The target was a PqqD family peptide chaperone of the HPr-rel-A system, from Actinomycetota; the sequence used may represent one domain of the protein.

Target sequence: MDERHPETPERSGEVWVRRETERVAVYVPATGQLHALNASALAIWELCDGMTTIDEMIRAVAELTDAGLEQAERDVVRTLDELAERGLVER

Starting binder, an 88-residue miniprotein: RRLRESIIRDMRALMRAIVARLRALEEEEEEEENVTVIGMPSEYAELLRFLASSEEGRRLLQDYDSMSEEEREAMEERLAEEYLRSRR

Backbone model:
């Protein structure tokens, strides 16, 4: 088995979450910034429990969306990059 | 008392502004990013930081619409008093 993305991202601590239908607002104390996450980002961010590898996230997204693994990989990696840039996850 | 009421009005305005921004983003069908910064007027940024810094403040921010009116008002009074003290 080939493990391409073994990292296990973890959500940053001390965040505030306000849910409105399919979007949530998340406050990051370290940056002092408030962010809106769409349904895709929220789903991936909730998987970031420090125990789920990025490979596992990719497979879950591919199953959920019926997308190919290459498309799922691009989507998950891009979303995780966005989350990390904002201080919402640690890798 | 009057200062507490002003702060409570600001807390409510802050929460309404967040909800309004989330709803506006849902209506934008051409969203390019999965994570978007919510702009905040500077006068609300300090209040948001204060509220997010404690369990009670976070609870108010997260659960406002699901709280009973009595619980909500009691929490607002306590947090407004704490905020006034923190600014001294």
């Amino acid at each position: 088995m080939d493990e391409r993305h073994p990292e296990t991202p973890e959500r940053s601590g001390e965040v505030w979450v306000r849910r409105e239908t399919e979007r949530v607002a998340v406050y990051v104390p370290a940056t002092g910034q408030l962010h809106a996450l769409n349904a895709s980002a929220l789903a991936i961010w909730e998987l970031c429990d420090g125990m789920t590898t990025i490979d596992e996230m990719i497979r879950a997204v591919a199953e959920l969306t019926d997308a190919g693994l290459e498309q799922a990989e691009r989507d998950v990696v891009r979303t995780l990059d966005e989350l990390a840039e904002r201080g919402l996850v640690e890798r | 008392r009057r200062l507490r009421e002003s702060i409570i009005r600001d807390m409510r305005a802050l929460m309404r502004a967040i909800v309004a921004r989330l709803r506006a983003l849902e209506e934008e069908e051409e969203e390019e990013e999965n994570v978007t910064v919510i702009g905040m007027p500077s006068e609300y940024a300090e209040l948001l930081r204060f509220l997010a810094s404690s369990e009670e403040g976070r609870r108010l921010l997260q659960d406002y619409d699901s709280m009973s009116e009595e619980e909500r008002e009691a929490m607002e009074e306590r947090l407004a008093e704490e905020y006034l003290r923190s600014r001294r």

The site spanned the target's strands and neighboring helices. The strands offered aromatic and aliphatic side chains, including W16, Y27, L34 and H35, beside the charged R18, E20 and R23, while a helix contributed T79, E82, L83 and R86. Binder residues 34 to 38 paired with the target backbone from L34 to N38, and three binder helices covered the adjoining surface.

All structures and binding effects described here were computed, not measured, and may be mistaken. Each mutant was made from, and compared with, the best design to that point, called the working design.

## Mutant 1: L22R and L61W

With L22R and L61W, predicted affinity was far lower, and the complex could not be modelled reliably. Binder L22, in the first helix, had nestled against target E20, V24, A25 and A36; L61, in the third, had met target W16 and R18. A charge in a largely nonpolar patch or a bulky indole could each have disturbed the fit.

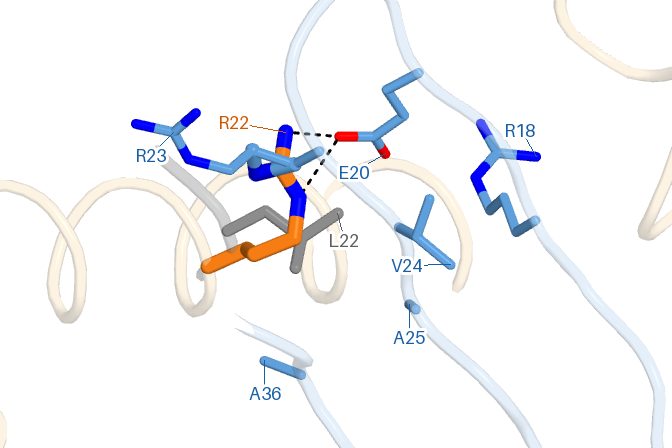
L22R near target E20, V24, A25 and A36, with the old side chain gray, the new one orange and target residues blue. Here and below, any dashes link polar atoms that lie close in one sampled model; the discussion ignores those that don't recur across predictions.

## Mutant 2: N34D, I38T and Q62L

Together, N34D, I38T and Q62L came out far behind in the prediction, leaving no trustworthy binding geometry. Binder N34 had hydrogen-bonded to target N38 and T79, I38 had covered target L34, H35 and A36, and Q62 had touched target W16 and V17. Aspartate near target E82 and a smaller, polar residue at 38 were plausible liabilities, though neither was tested alone.

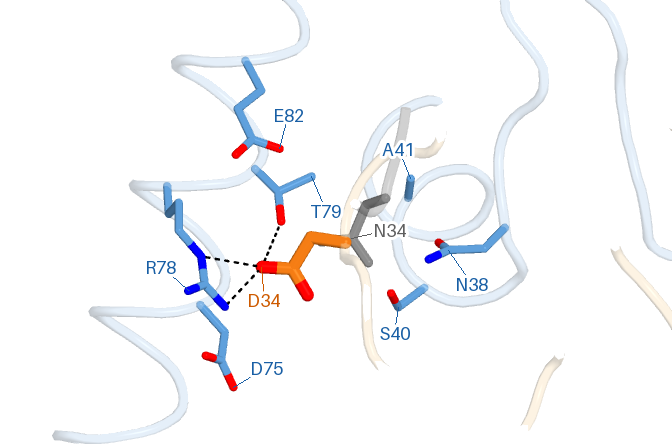
N34D near target N38, T79 and E82.

## Mutant 3: N34G

N34G left predicted affinity about the same. In the loop entering the binder's strand, glycine gave up the side-chain hydrogen bonds to target N38 and T79 but preserved backbone pairing with N38. The backbone therefore seemed to matter more here than the amide. The mutation was not kept.

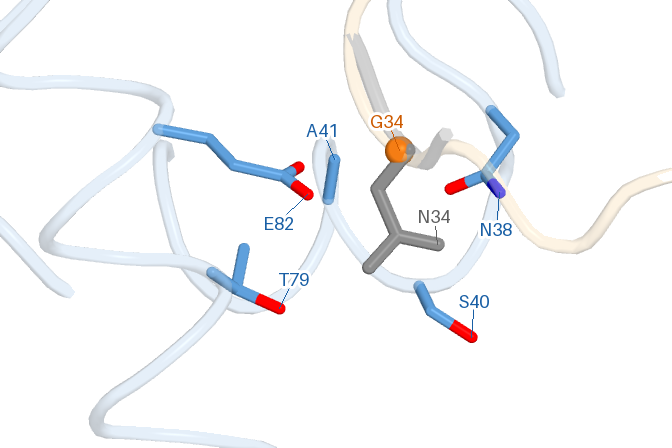
N34G beside target N38, T79 and E82.

## Mutant 4: E33A and V35I

The pair E33A and V35I was expected to enhance affinity. On the binder's strand, V35 had touched target H35, L83 and R86; the larger isoleucine also lay against E82 and L88, although backbone hydrogen bonds to E82 disappeared. E33A removed a loop carboxylate that had only grazed target N38, E82 and R86. Fuller nonpolar packing, less acid near E82, or both may have helped. Both mutations entered the working design.

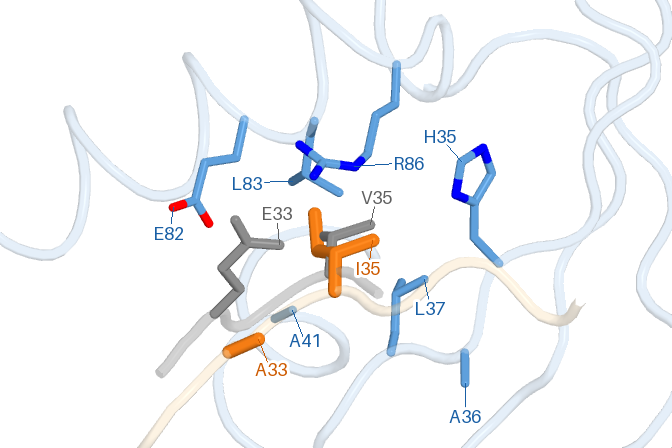
V35I and E33A near target H35, E82, L83 and R86.

## Mutant 5: V19R

V19R made no appreciable difference to predicted affinity and was set aside. In the binder's first helix, valine had rested against target R18. Arginine formed a salt bridge with target E20 but brought its positive charge close to R18, so attraction and repulsion may have cancelled.

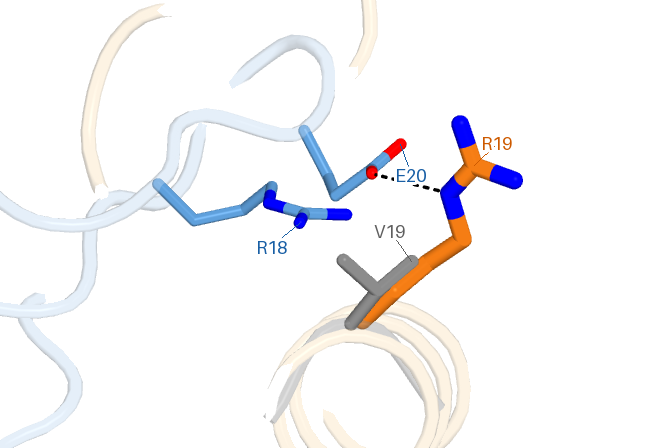
V19R with target R18 and E20.

## Mutant 6: L48A

For L48A, the predicted effect was strongly negative. Leucine in the binder's second helix had contacted target Y27 and L34. With alanine the binder shifted, position 48 met target W16, Y27 and P29, and the salt bridge from binder R23 to target E20 was lost. A large hydrophobic side chain apparently helped hold the binder in register.

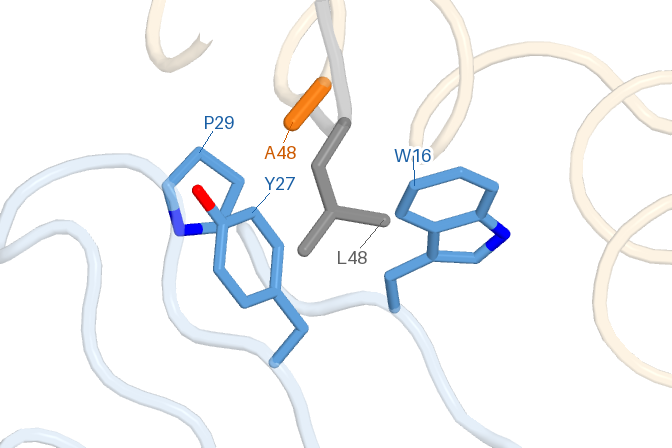
L48A near target W16, Y27 and P29, with the old binder superimposed on the new pose.

## Mutant 7: S53T

Predicted affinity was essentially unchanged by S53T, which was not retained. Serine in the binder's second helix had no lasting target contact, whereas threonine reached target P29. Meanwhile binder M40 and A52 lost touch with target L34 and V15, respectively, perhaps offsetting that gain.

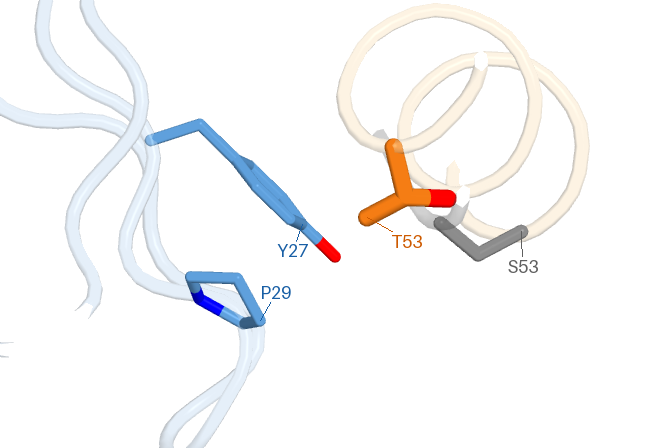
S53T near target Y27 and P29.

## Mutant 8: E26A

E26A came out ahead in the prediction and joined the working design. The glutamate, in the binder's first helix, had leaned on target R23 while lying close to the likewise negative target E20. Alanine kept the R23 contact without the charge, which suggested that relief of repulsion was the benefit.

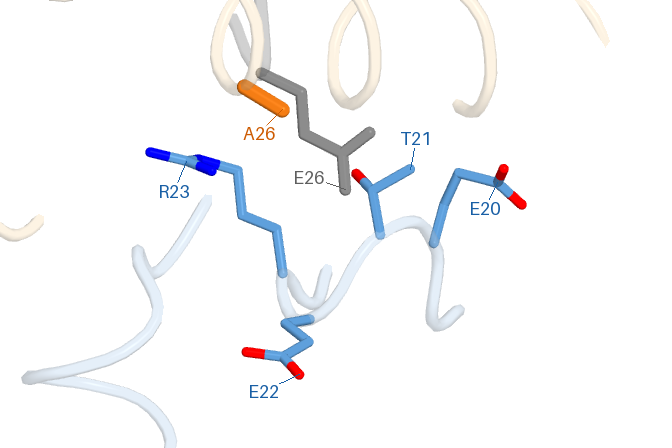
E26A beside target E20, T21, E22 and R23.

## Mutant 9: N34G and L61F

Combining N34G with L61F was expected to reduce affinity sharply. Glycine again retained backbone pairing with target N38 while losing the side-chain hydrogen bonds. Binder L61 by now only skimmed target V17 and R18; phenylalanine pressed against both and against W16. Since N34G had been neutral in an earlier background, suspicion fell on L61F or the combination.

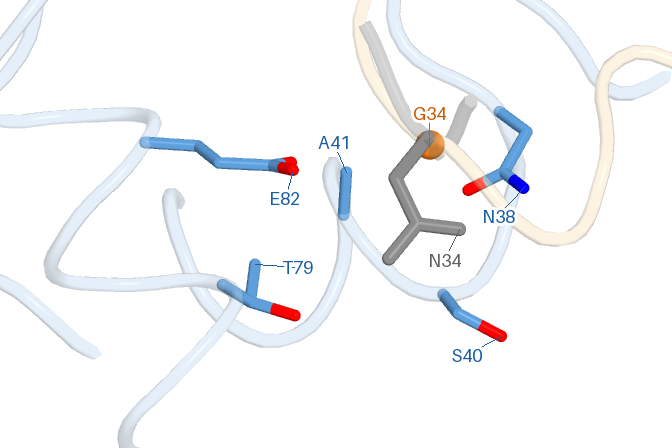
N34G with target N38, T79 and E82.

## Mutant 10: E31A, N34A and L61F

Predicted affinity was lower with E31A, N34A and L61F. The binder's loop lost the E31 salt bridge to target R23 and the side-chain hydrogen bonds to target N38 and T79. F61 again met target W16, V17 and R18. The polar losses may have hurt, but their share could not be separated from that of the ring.

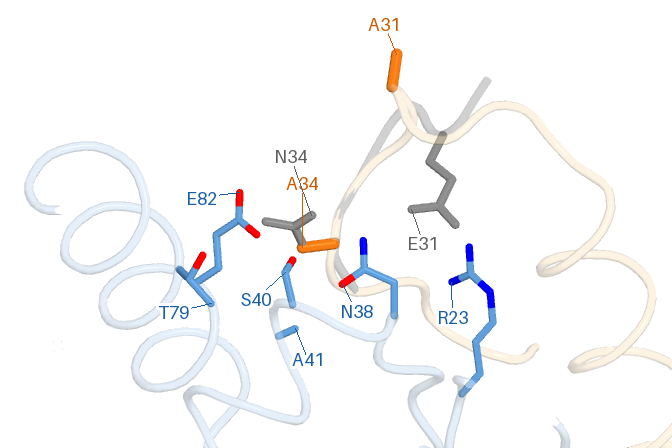
N34A and E31A near target R23, N38 and T79.

## Mutant 11: L61F

On its own, L61F came out behind in the prediction. The ring contacted target W16 and R18, and binder L48, L51 and A52 also gained contact with W16, while binder M40 left target L34. More contact did not mean a better predicted fit; the ring may have been awkward to accommodate among its existing neighbors.

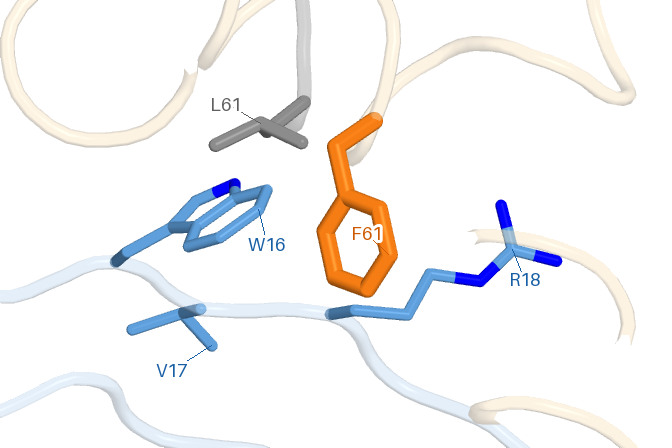
L61F beside target W16, V17 and R18.

## Mutant 12: L61F and L84A

The predicted effect of L61F with L84A was negative. Position 84, in the binder's fourth helix, had no persistent target contact as either residue. F61 lay against target W16, V17 and R18, while binder L48 lost target L34. The outcome resembled that of L61F alone, suggesting that L84A contributed little.

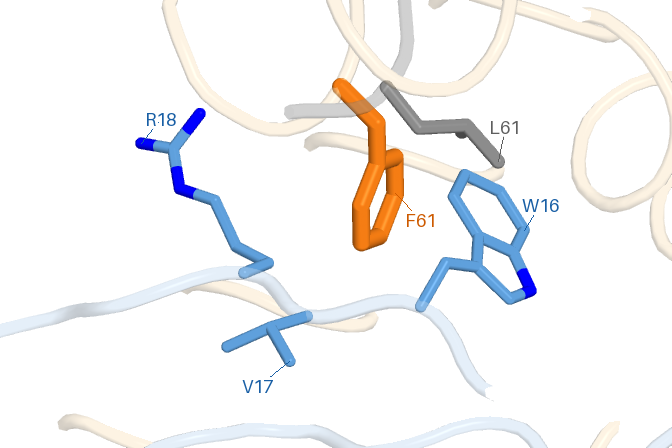
L61F with target W16, V17 and R18.

## Mutant 13: L25N

L25N was expected to reduce affinity greatly. Leucine in the binder's first helix had only brushed target R23 and A36, whereas asparagine lay against R23 and made a hydrogen bond to it involving the backbone. These contacts did not explain the loss. Asparagine is a poor helix former and may have unsettled the binder itself.

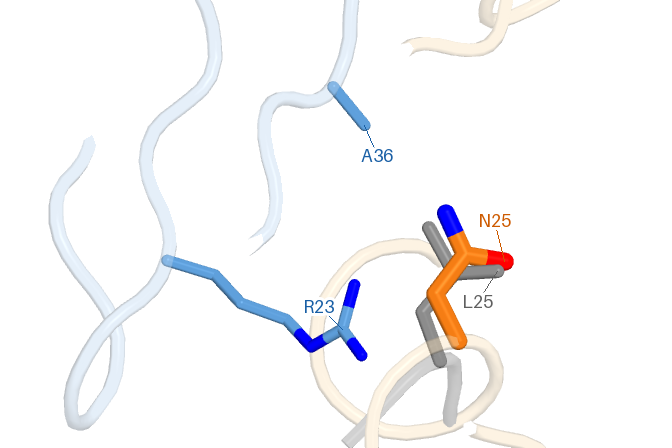
L25N near target R23 and A36.

## Mutant 14: V37P

The prediction for V37P was roughly level with the working design, which stayed as it was. Both side chains made only glancing contact with target L34 and H35. Proline lacks a backbone NH, but the strand paired with the target through binder residues 34, 36 and 38, which probably explained the tolerance.

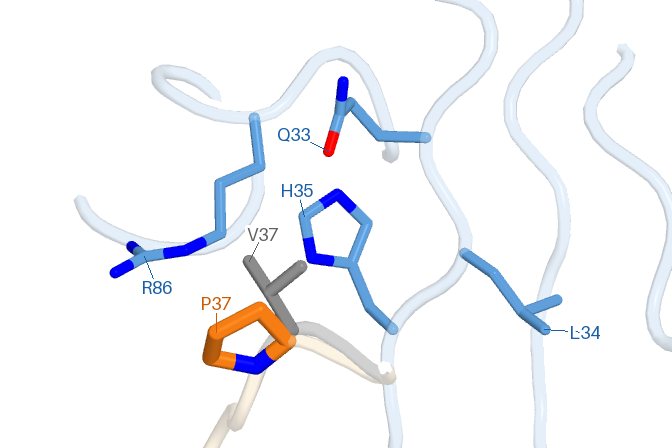
V37P near target Q33, L34 and H35.

## Mutant 15: L48M, Q62E and E82A

L48M, Q62E and E82A together lowered predicted affinity. Methionine kept the contact with target Y27 but not L34, and glutamate barely reached target W16, against which glutamine had rested. Binder position 82, in the fourth helix, stayed clear of the interface. Looser packing was a plausible cause, though an indirect effect of E82A remained possible.

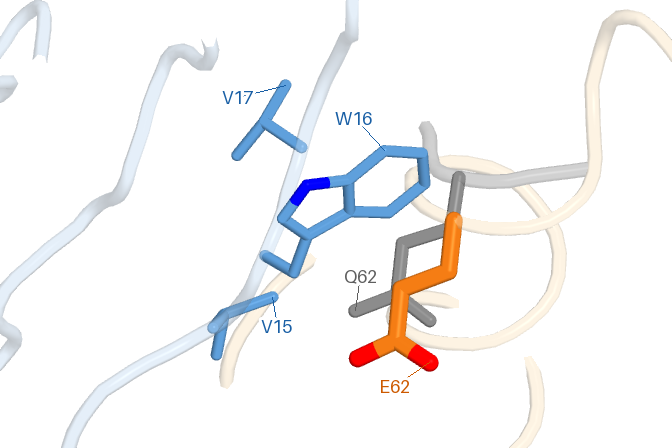
Q62E beside target V15, W16 and V17.

## Mutant 16: L48M, L61F and Q62E

With L48M, L61F and Q62E, predicted affinity was higher, and all three were carried forward. M48 contacted target W16 and Y27. F61 now reached target Y27 and L34 as well as W16, V17 and R18. E62 lay against W16 and V17 and hydrogen-bonded to the V17 backbone.

L61F had fared poorly alone, as had the other two mutations alongside E82A, so the gain appeared cooperative. Flexible methionine may have made room for the ring, which took over the L34 contact that L48 had supplied.

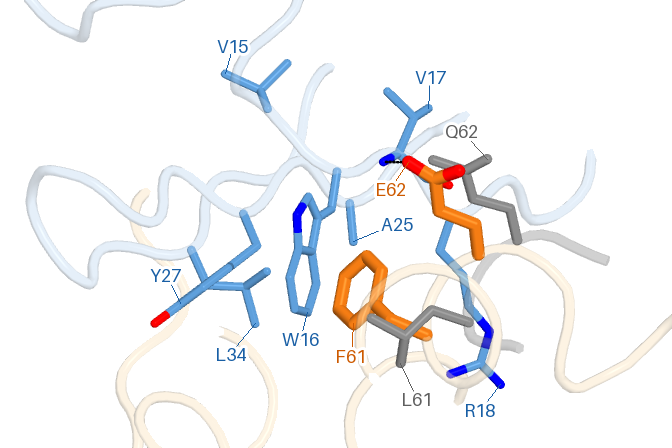
L61F and Q62E among target W16, V17, R18, Y27 and L34.

## Mutant 17: E32G, V37P and D65S

The set E32G, V37P and D65S fell behind in the prediction. Binder loop position 32 made no lasting target contact, and proline at 37 remained peripheral. In the third helix, D65S traded a salt bridge with target R18, and an unfavorable approach to E20, for hydrogen bonds to both. Binder M15 also lost hold of R18. Weaker engagement of that arginine may have been costly, although added loop flexibility from glycine could have contributed.

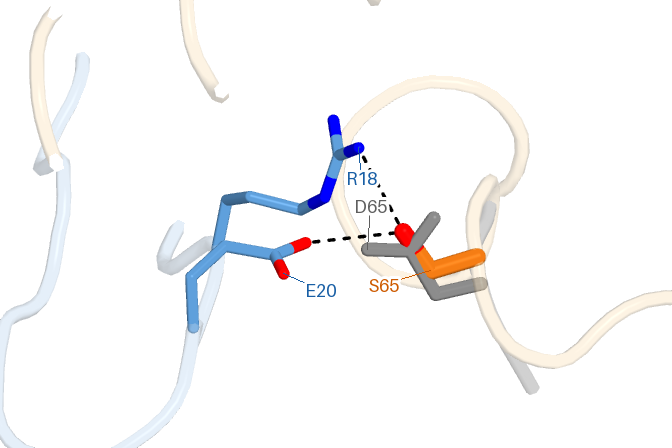
D65S with target R18 and E20.

## The resulting design

Mutant 16 was the best design overall, carrying E26A, E33A, V35I, L48M, L61F and Q62E. Its predicted affinity was far higher than that of the starting binder, and its interface was modelled with confidence.

Final sequence: RRLRESIIRDMRALMRAIVARLRALAEEEEEEANITVIGMPSEYAELMRFLASSEEGRRLFEDYDSMSEEEREAMEERLAEEYLRSRR

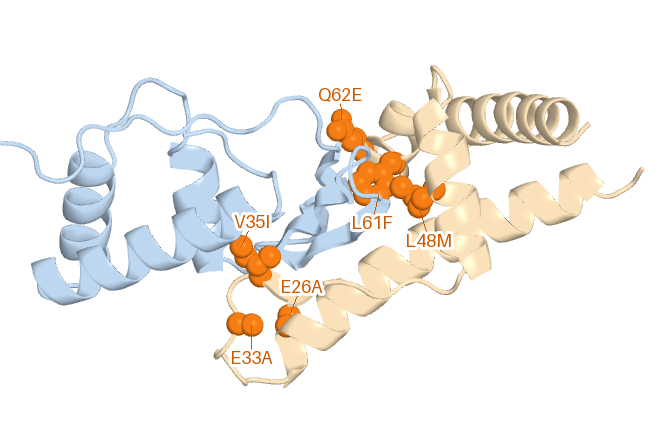
The final complex, with the target pale blue, the binder pale orange and side chains that differ from the start as orange spheres.

## What the target asked of a binder

The predictions favored backbone pairing through binder positions 34, 36 and 38, supported by nonpolar side chains: I35 against target H35, L83 and R86, I38 over L34 to A36, and L22 against V24, A25 and A36. Around target W16, Y27 and L34, they favored a matched set of flexible M48, aromatic F61 and E62, whose side chain bonded to the V17 backbone.

At the polar rim, the preferred design kept salt bridges from binder R23 to target E20 and from D65 to target R18, with uncharged alanine at 26 and 33. Positions 19, 37 and 53 and the side chain at 34 each tolerated a single substitution without predicted gain.

The predictions argued against an acid at 26 near target E20, alanine at 48, asparagine at 25, and phenylalanine at 61 without accompanying changes in its neighbors. Arginine at 22, tryptophan at 61, aspartate at 34, threonine at 38 and leucine at 62 also called for caution, though they were tested only in combinations.